# Shaping a nanobody against a bacterial PIN domain

A phenylalanine near the N terminus marked this site, offering both its ring and its backbone to a binder. The target was a bacterial PIN domain-containing protein, and the binder a 118-residue nanobody. Every structure and outcome here was computed, and none was confirmed by experiment.

Target: MYIDTSCLFAFYIYETNSNHVDELINKSPDVFISRLTLIEMLSSLKKRARMNEISNSSVKKIYALFKDHISIGIFQVLDLDSLVFSNAEILLSSTSTPLRTLDALHLAVASENNLKIFTFDKTLIKAAKELQIGTLD

Starting nanobody: QVQLVESGGGLVQAGGSLRLSCAASGSTISDYNMGWYRQAPGKQRDFLAVITSGGRTYYADSVKGRFTISRDNAKNTAYLQMNSLKVEDTAVYYCAAYRVGLGLVIYWGQGTQVTVSS

In silico complex, binder last:
Amino acid sequence: MYIDTSCLFAFYIYETNSNHVDELINKSPDVFISRLTLIEMLSSLKKRARMNEISNSSVKKIYALFKDHISIGIFQVLDLDSLVFSNAEILLSSTSTPLRTLDALHLAVASENNLKIFTFDKTLIKAAKELQIGTLD
Amino acid sequence: QVQLVESGGGLVQAGGSLRLSCAASGSTISDYNMGWYRQAPGKQRDFLAVITSGGRTYYADSVKGRFTISRDNAKNTAYLQMNSLKVEDTAVYYCAAYRVGLGLVIYWGQGTQVTVSS
């Protein structure tokens, strides 16, 4: 399965869905993210620190653990190639759902790799269903 | 509130084996992911292995096939079986425990020295 940054964030920072994310990751044989996800994760952590919700020290610790988890294969990182960008253009052109640029790239990565997407983003779920990209609950 | 104590380190010849233990107290480890790290002098800490609360195992490429992580929740203990040891495996080995989604508090042991002689 392919997970987006909203799910990944809940794996490290407690929120309502954290237990569901933990269970899903432990049951799934292979969990995929992309190079885009690495940047979004760091951006989200730094945003929380700018809002004084976590410390700058916590940003470093959480991001280091995330990189550790990648290094041993808990998360498998997919690259974004030219086909992913071309597919993202097609997906944006084909949907009536208001997708952001980054969301279209996530859908394109999942679609190109034949992966179901797991996300808490309702707009992304709606677009995935409209575009016949598999989703998980 | 989890306290971790590593044991089983020592001096071993290259090609030998050691089994490290990580005994936990203060809480049961059944809900924790248990990991092993090592740090050689002058180097950054390396992440070696994790066993999840659900029992799934993951390994760094440098130790795959030589090291095996395990847990015994009844004994509140995690293990690292180290086979085919190399001089490059010489380091202080640390056990770590953490739960997903709870502010990501990582508990660390004090470490145990492993020295591999040629």

Numbering is sequential along each chain, not by antibody convention. Initially, the binder's CDR3 met that phenylalanine, target F11, and the helix carrying target L65 and H69. CDR2 reached target N26 and I72, while framework residues covered target D68.

## 1. R56W+Y98N+G103M

The R56W+Y98N+G103M candidate was predicted to be strongly detrimental, and no reliable pose emerged. Binder R56 had hydrogen-bonded to the backbone of target S28 and P29, Y98 had lain against target L65 and H69, and G103 had grazed target Y12 and Y14. Lost bonds, lost packing or added bulk could each have been responsible.

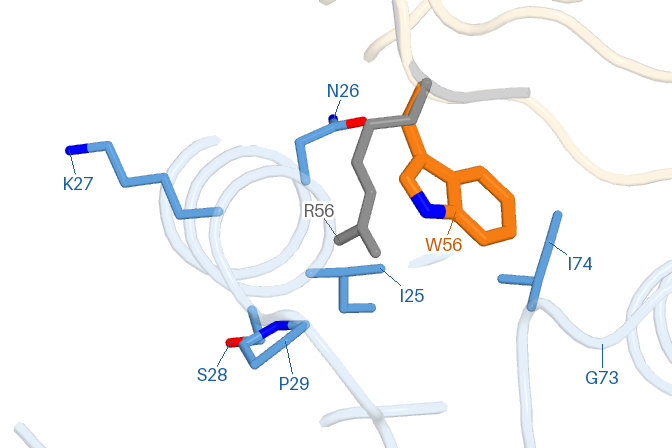
R56W laid onto the earlier pose near target S28 and P29, with the old side chain gray, the new one orange and target residues blue. Only one of the repeated predictions is pictured each time, with dashes for its possible hydrogen bonds; the description keeps to bonds found in a majority of the models.

## 2. G101E+L102R+G103W

Engineered into the starting design, G101E+L102R+G103W greatly loosened predicted binding. Binder G101 had formed backbone hydrogen bonds with target F11 and Y14, while L102 and G103 only brushed the surface. The candidate could not be placed confidently, perhaps because replacing two glycines restricted the shapes open to CDR3.

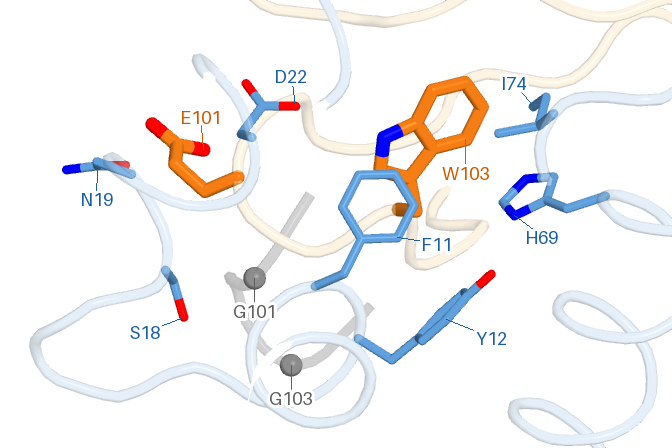
G101E and G103W laid onto the earlier pose near target F11, Y12 and D22.

## 3. G101Y+L102V

For the binder carrying G101Y+L102V, predicted association was favored over the starting design. Y101 lost the backbone bond to target F11 but kept that to Y14, spread across target F11 through Y14, S18 and D22, and hydrogen-bonded to target N19. Binder V100 shifted from target D22 to Y12. Since V102 made no lasting contact, the tyrosine was the likelier contributor. Both mutations were carried forward.

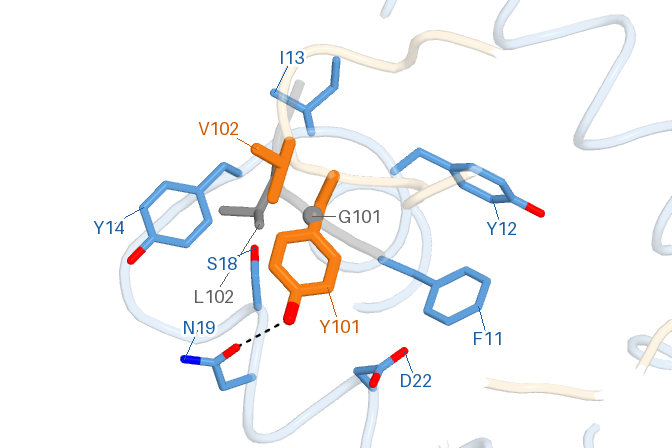
G101Y and L102V beside target F11, Y14, N19 and D22.

## 4. G54Y+R56K

Carrying G54Y+R56K, the binder was predicted to bind better than the running best. In CDR2, G54 had made no stable contact, whereas Y54 rested against target D22, E23 and N26. K56 kept the arginine's hydrogen bonds to the backbone of target N26 and S28 but lost the one to P29. The newly covered helix surface may have outweighed that loss. Both mutations were kept.

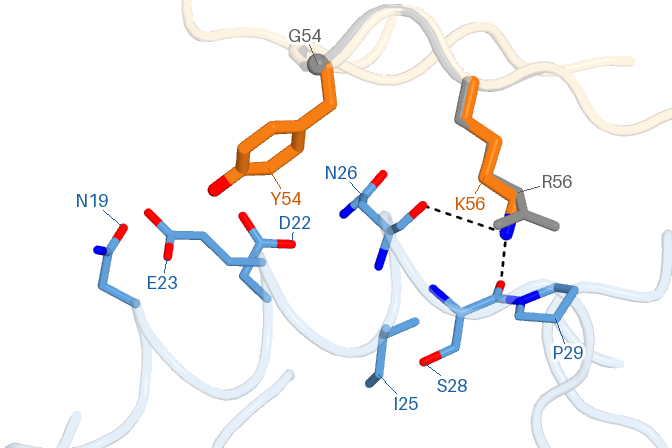
G54Y and R56K beside target D22, E23, N26 and S28.

## 5. Y58F+Y101G+L104E

With Y58F+Y101G+L104E adopted, the target was expected to be held more tightly. Binder F58 still covered target I72, G73 and I74 without a hydroxyl. E104 gave up the leucine's contacts with target K61 and L65, kept I62 and hydrogen-bonded to target S58.

Restoring G101 removed the tyrosine's broad packing but recovered the backbone bond to target F11. Binder V102 and G103 gained backbone bonds to target Y12, and V100 regained target D22. Closer backbone pairing plausibly repaid the lost packing, although no mutation was isolated. This became the running best.

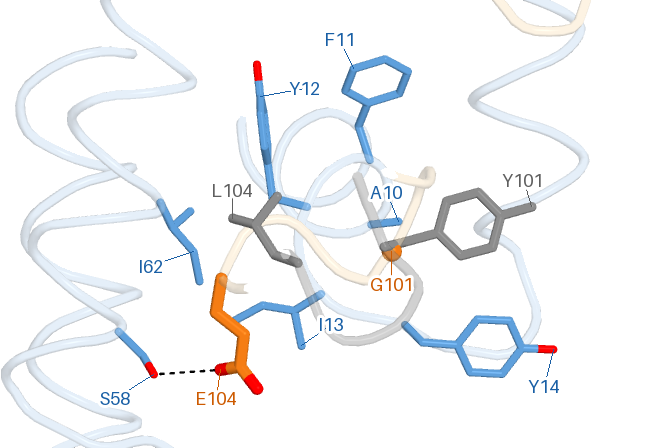
Y101G and L104E with target F11, Y12, Y14, S58 and I62.

## 6. Y54L+Y98F+V100I

The computed verdict on Y54L+Y98F+V100I was detrimental. Binder L54 no longer reached target D22, and F98 stayed against target L65 and H69 but lacked the hydroxyl for bonding to the histidine. New contacts, including F98 with target F11 and I100 with target S18, apparently did not compensate.

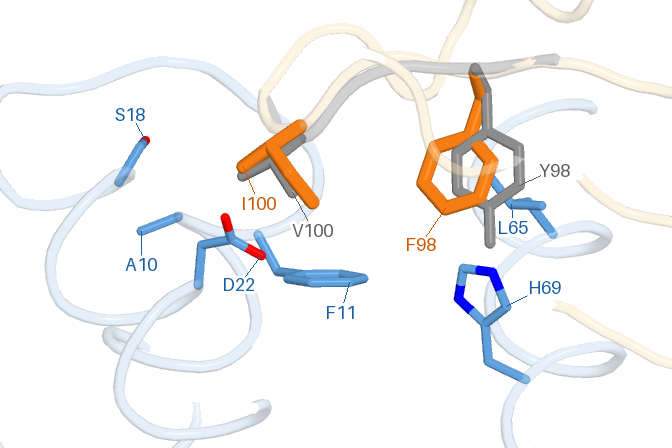
V100I and Y98F among target F11, S18, L65 and H69.

## 7. F58I+Y98N

Introduced into the running best, F58I+Y98N sharply weakened modelled binding and left no trustworthy pose. The binder lost two rings, one over target I72 through I74 and one over target L65 and H69. Y98N had also appeared in candidate 1, suggesting that asparagine was too short there, though it was never tried alone.

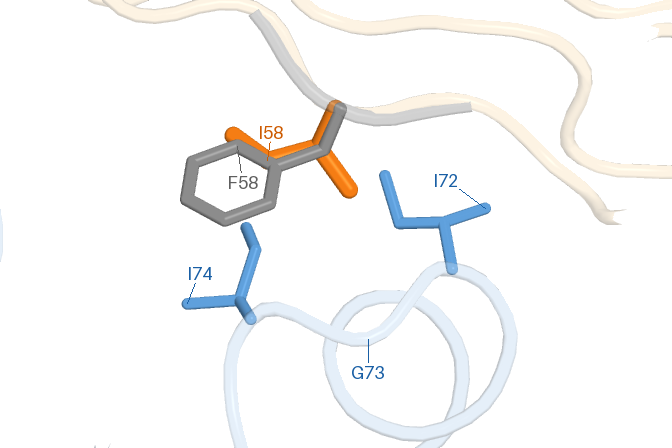
F58I laid onto the earlier pose beside target I72, G73 and I74.

## 8. V50K+Y54F+K56R

For the V50K+Y54F+K56R binder, predicted association was strongly disfavored relative to the running best, and its placement was uncertain. Arginine had already been accommodated at binder position 56, and F54 retained a ring. Suspicion therefore fell on V50K, which put a long, charged side chain where valine had met the nonpolar target I72.

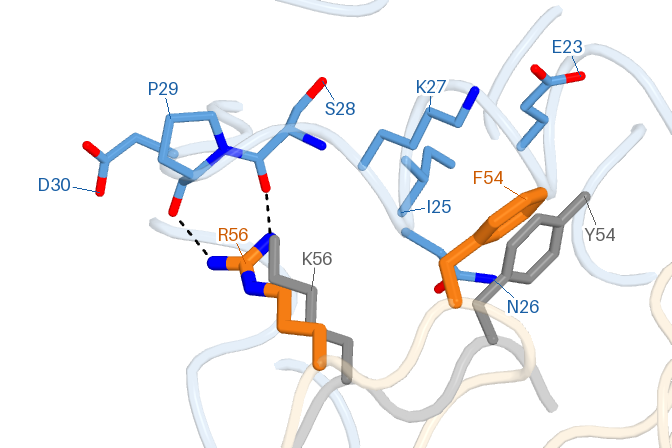
K56R and Y54F near target E23, N26 and S28.

## 9. Y54K+V100Q

Carrying Y54K+V100Q, the binder was predicted to bind worse than the running best. K54 formed a salt bridge with target D22 but lost E23, and binder T52 stopped packing against target N26. Q100 kept the valine's partners and added a hydrogen bond to the backbone of target S18. Polar groups must shed water to pair, which may have cancelled these gains.

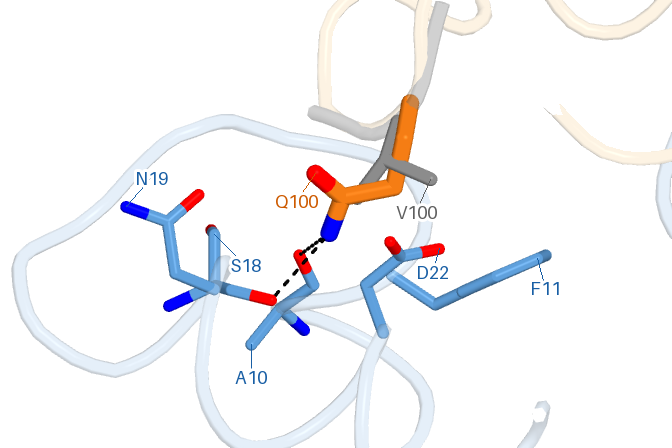
V100Q beside target F11, S18 and D22.

## 10. Y59L+I106V

With Y59L+I106V in place, the target was expected to be held about equally tightly. Binder position 59 only skimmed target I72 with either side chain, and the shorter V106 drew back from target L65. Both positions seemed peripheral, and the running best was unchanged.

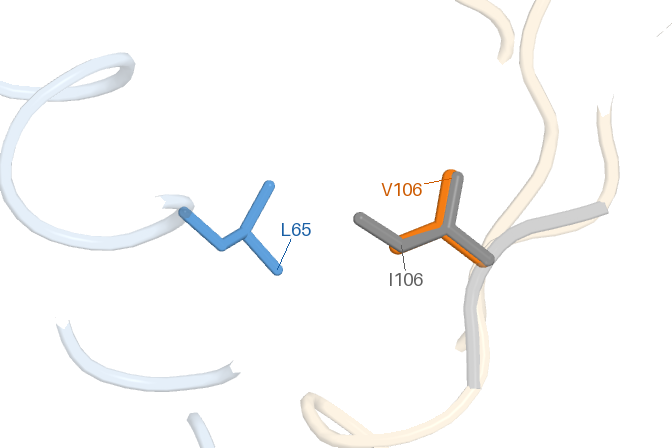
I106V beside target L65.

## 11. V100L+V102R

The V100L+V102R candidate came out as detrimental in the prediction. Binder L100 touched target F11 and D22 just as valine had, but R102 lost the backbone bond to target Y12, and I106 left target L65. This suggested that CDR3 had shifted out of its close fit.

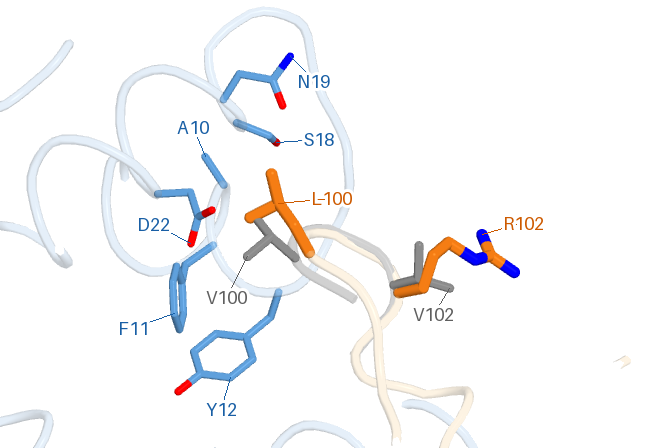
V100L and V102R near target F11, Y12 and D22.

## 12. V100L+G101R

Built into the running best, V100L+G101R greatly loosened predicted binding, with no dependable pose. Binder L100 had still allowed one in candidate 11, pointing to R101 as a threat to the backbone bonds with target F11 and Y14. Tyrosine had fitted there earlier, so charge or shape was a likelier problem than size alone.

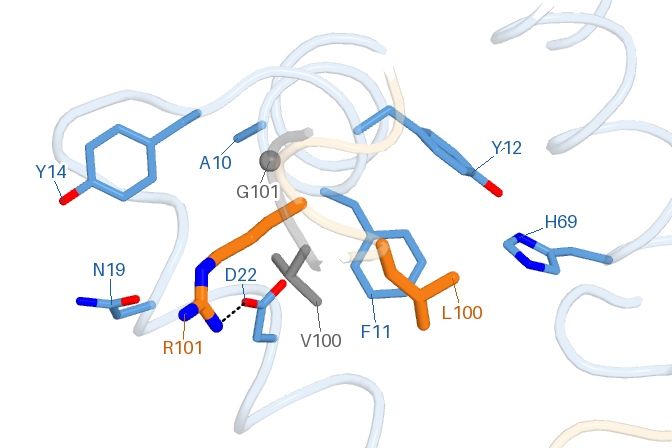
G101R and V100L near target F11, Y14 and D22.

## 13. V100Y+E104S

For the binder carrying V100Y+E104S, computed association was heavily disfavored. Y100 still met target F11 and D22, while S104 touched target S58 and I62 without the glutamate's hydrogen bond. Binder T52 and I106 also lost packing against target N26 and L65, respectively. These modest changes did not fully explain so large a drop.

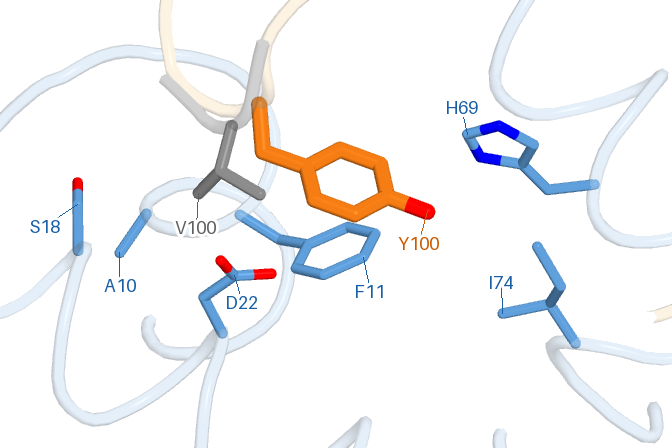
V100Y among target F11, S18, D22 and H69.

## 14. Y59L+V100L+G103N

Carrying Y59L+V100L+G103N, the binder was predicted to bind far worse than the running best. L59 remained marginal, L100 lost target D22, and N103 lost the glycine's backbone bond to target Y12. The bonds from binder G101 to target F11 and V102 to target Y12 also vanished, consistent with the loop peeling away.

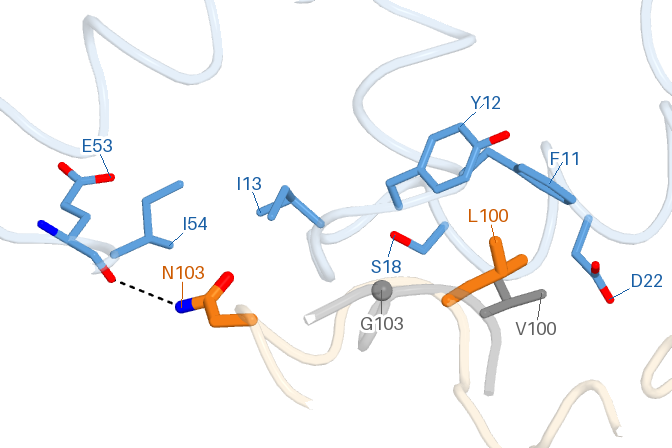
V100L and G103N near target F11, Y12 and D22.

## 15. T52Q+Y59W+E104Y

Had T52Q+Y59W+E104Y been adopted, the predicted hold on the target would have been weaker. Binder Q52 touched target N26 without the threonine's hydrogen bond, Y104 traded target S58 and I62 for K61, and W59 hardly reached the target. Binder V102 also lost its bond to target Y12. The larger side chains seemingly could not replace well-placed polar groups.

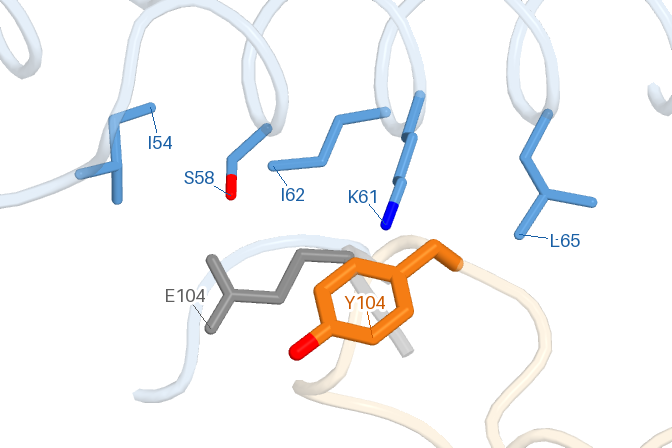
E104Y beside target S58, K61 and I62.

## 16. V102I+G103N

The predicted verdict on V102I+G103N was detrimental. Both binder positions lost their backbone bonds to target Y12. N103 instead hydrogen-bonded to the backbone of target F11 and leaned on target Y12 and L65, apparently a poor exchange for the original pairing.

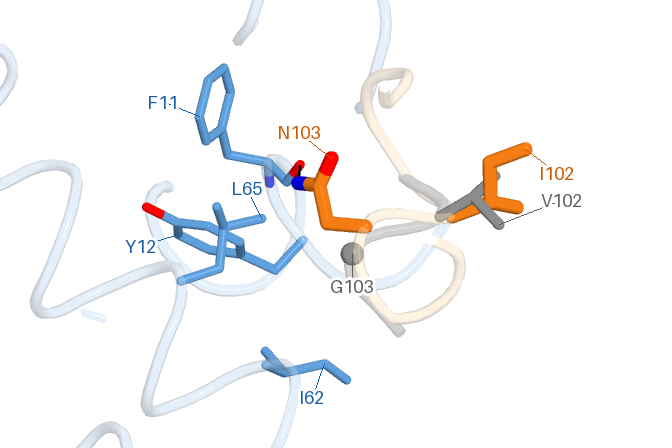
G103N and V102I near target F11, Y12 and L65.

## 17. V100R+G103Y

Engineered into the running best, V100R+G103Y severely loosened modelled binding. Binder R100 formed a salt bridge with target D22, bonded to the backbone of target A10 and F11, and packed widely. However, Y103 found no steady partner, and binder residues 101 to 103 lost their backbone bonds to the target. One well-connected side chain seemed unable to replace a paired loop.

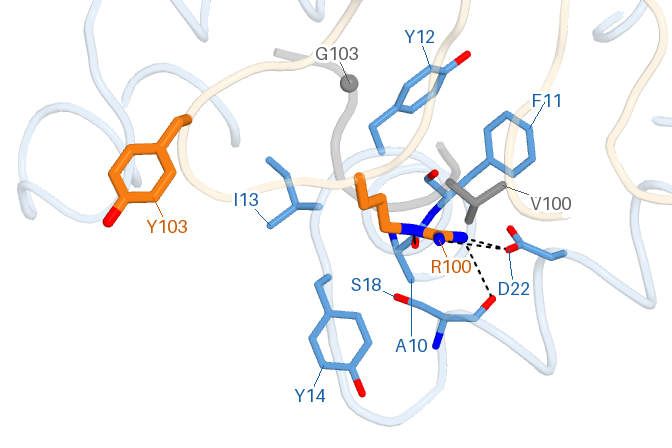
V100R and G103Y near target F11, Y12, Y14 and D22, with the old binder laid onto the new pose.

## What this target wants

The overall best was candidate 5, predicted to bind far better than the start through the net mutations G54Y+R56K+Y58F+L102V+L104E.

Final nanobody: QVQLVESGGGLVQAGGSLRLSCAASGSTISDYNMGWYRQAPGKQRDFLAVITSYGKTFYADSVKGRFTISRDNAKNTAYLQMNSLKVEDTAVYYCAAYRVGVGEVIYWGQGTQVTVSS

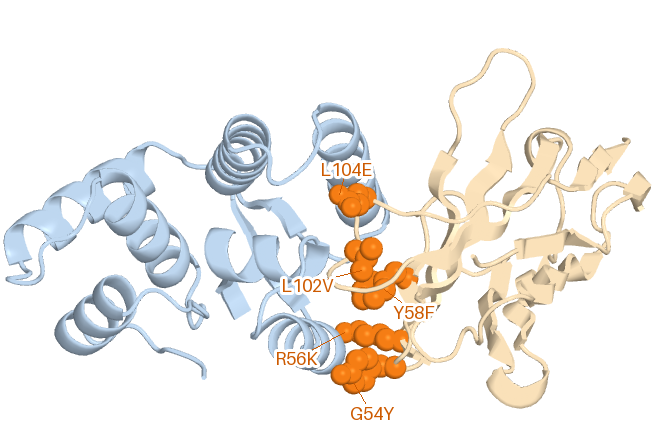
The final complex, with the target pale blue, the binder pale orange and side chains that differ from the start as orange spheres.

The predictions favored a CDR3 whose backbone paired with target F11, Y12 and Y14, using compact valines at binder positions 100 and 102 and glycines at 101 and 103, although 101 also accepted tyrosine. On either side, they favored side chains that both packed and hydrogen-bonded: binder Y98 at target H69 and E104 at target S58.

Elsewhere, the preferred design surrounded target I72 with nonpolar binder F47, V50 and F58, and bonded binder Y37 to target D68. Around target N26, it used a small hydroxyl-bearing T52, an aromatic Y54 and a long hydrogen-bond donor, K56.

The predictions disfavored candidates that enlarged binder V100 or G103, replaced Y98, or put a charge at 50 or 101. Because the mutations always came in groups, these preferences remain inferences, but extra side-chain contacts repeatedly failed to make up for losing the backbone pairing with target Y12.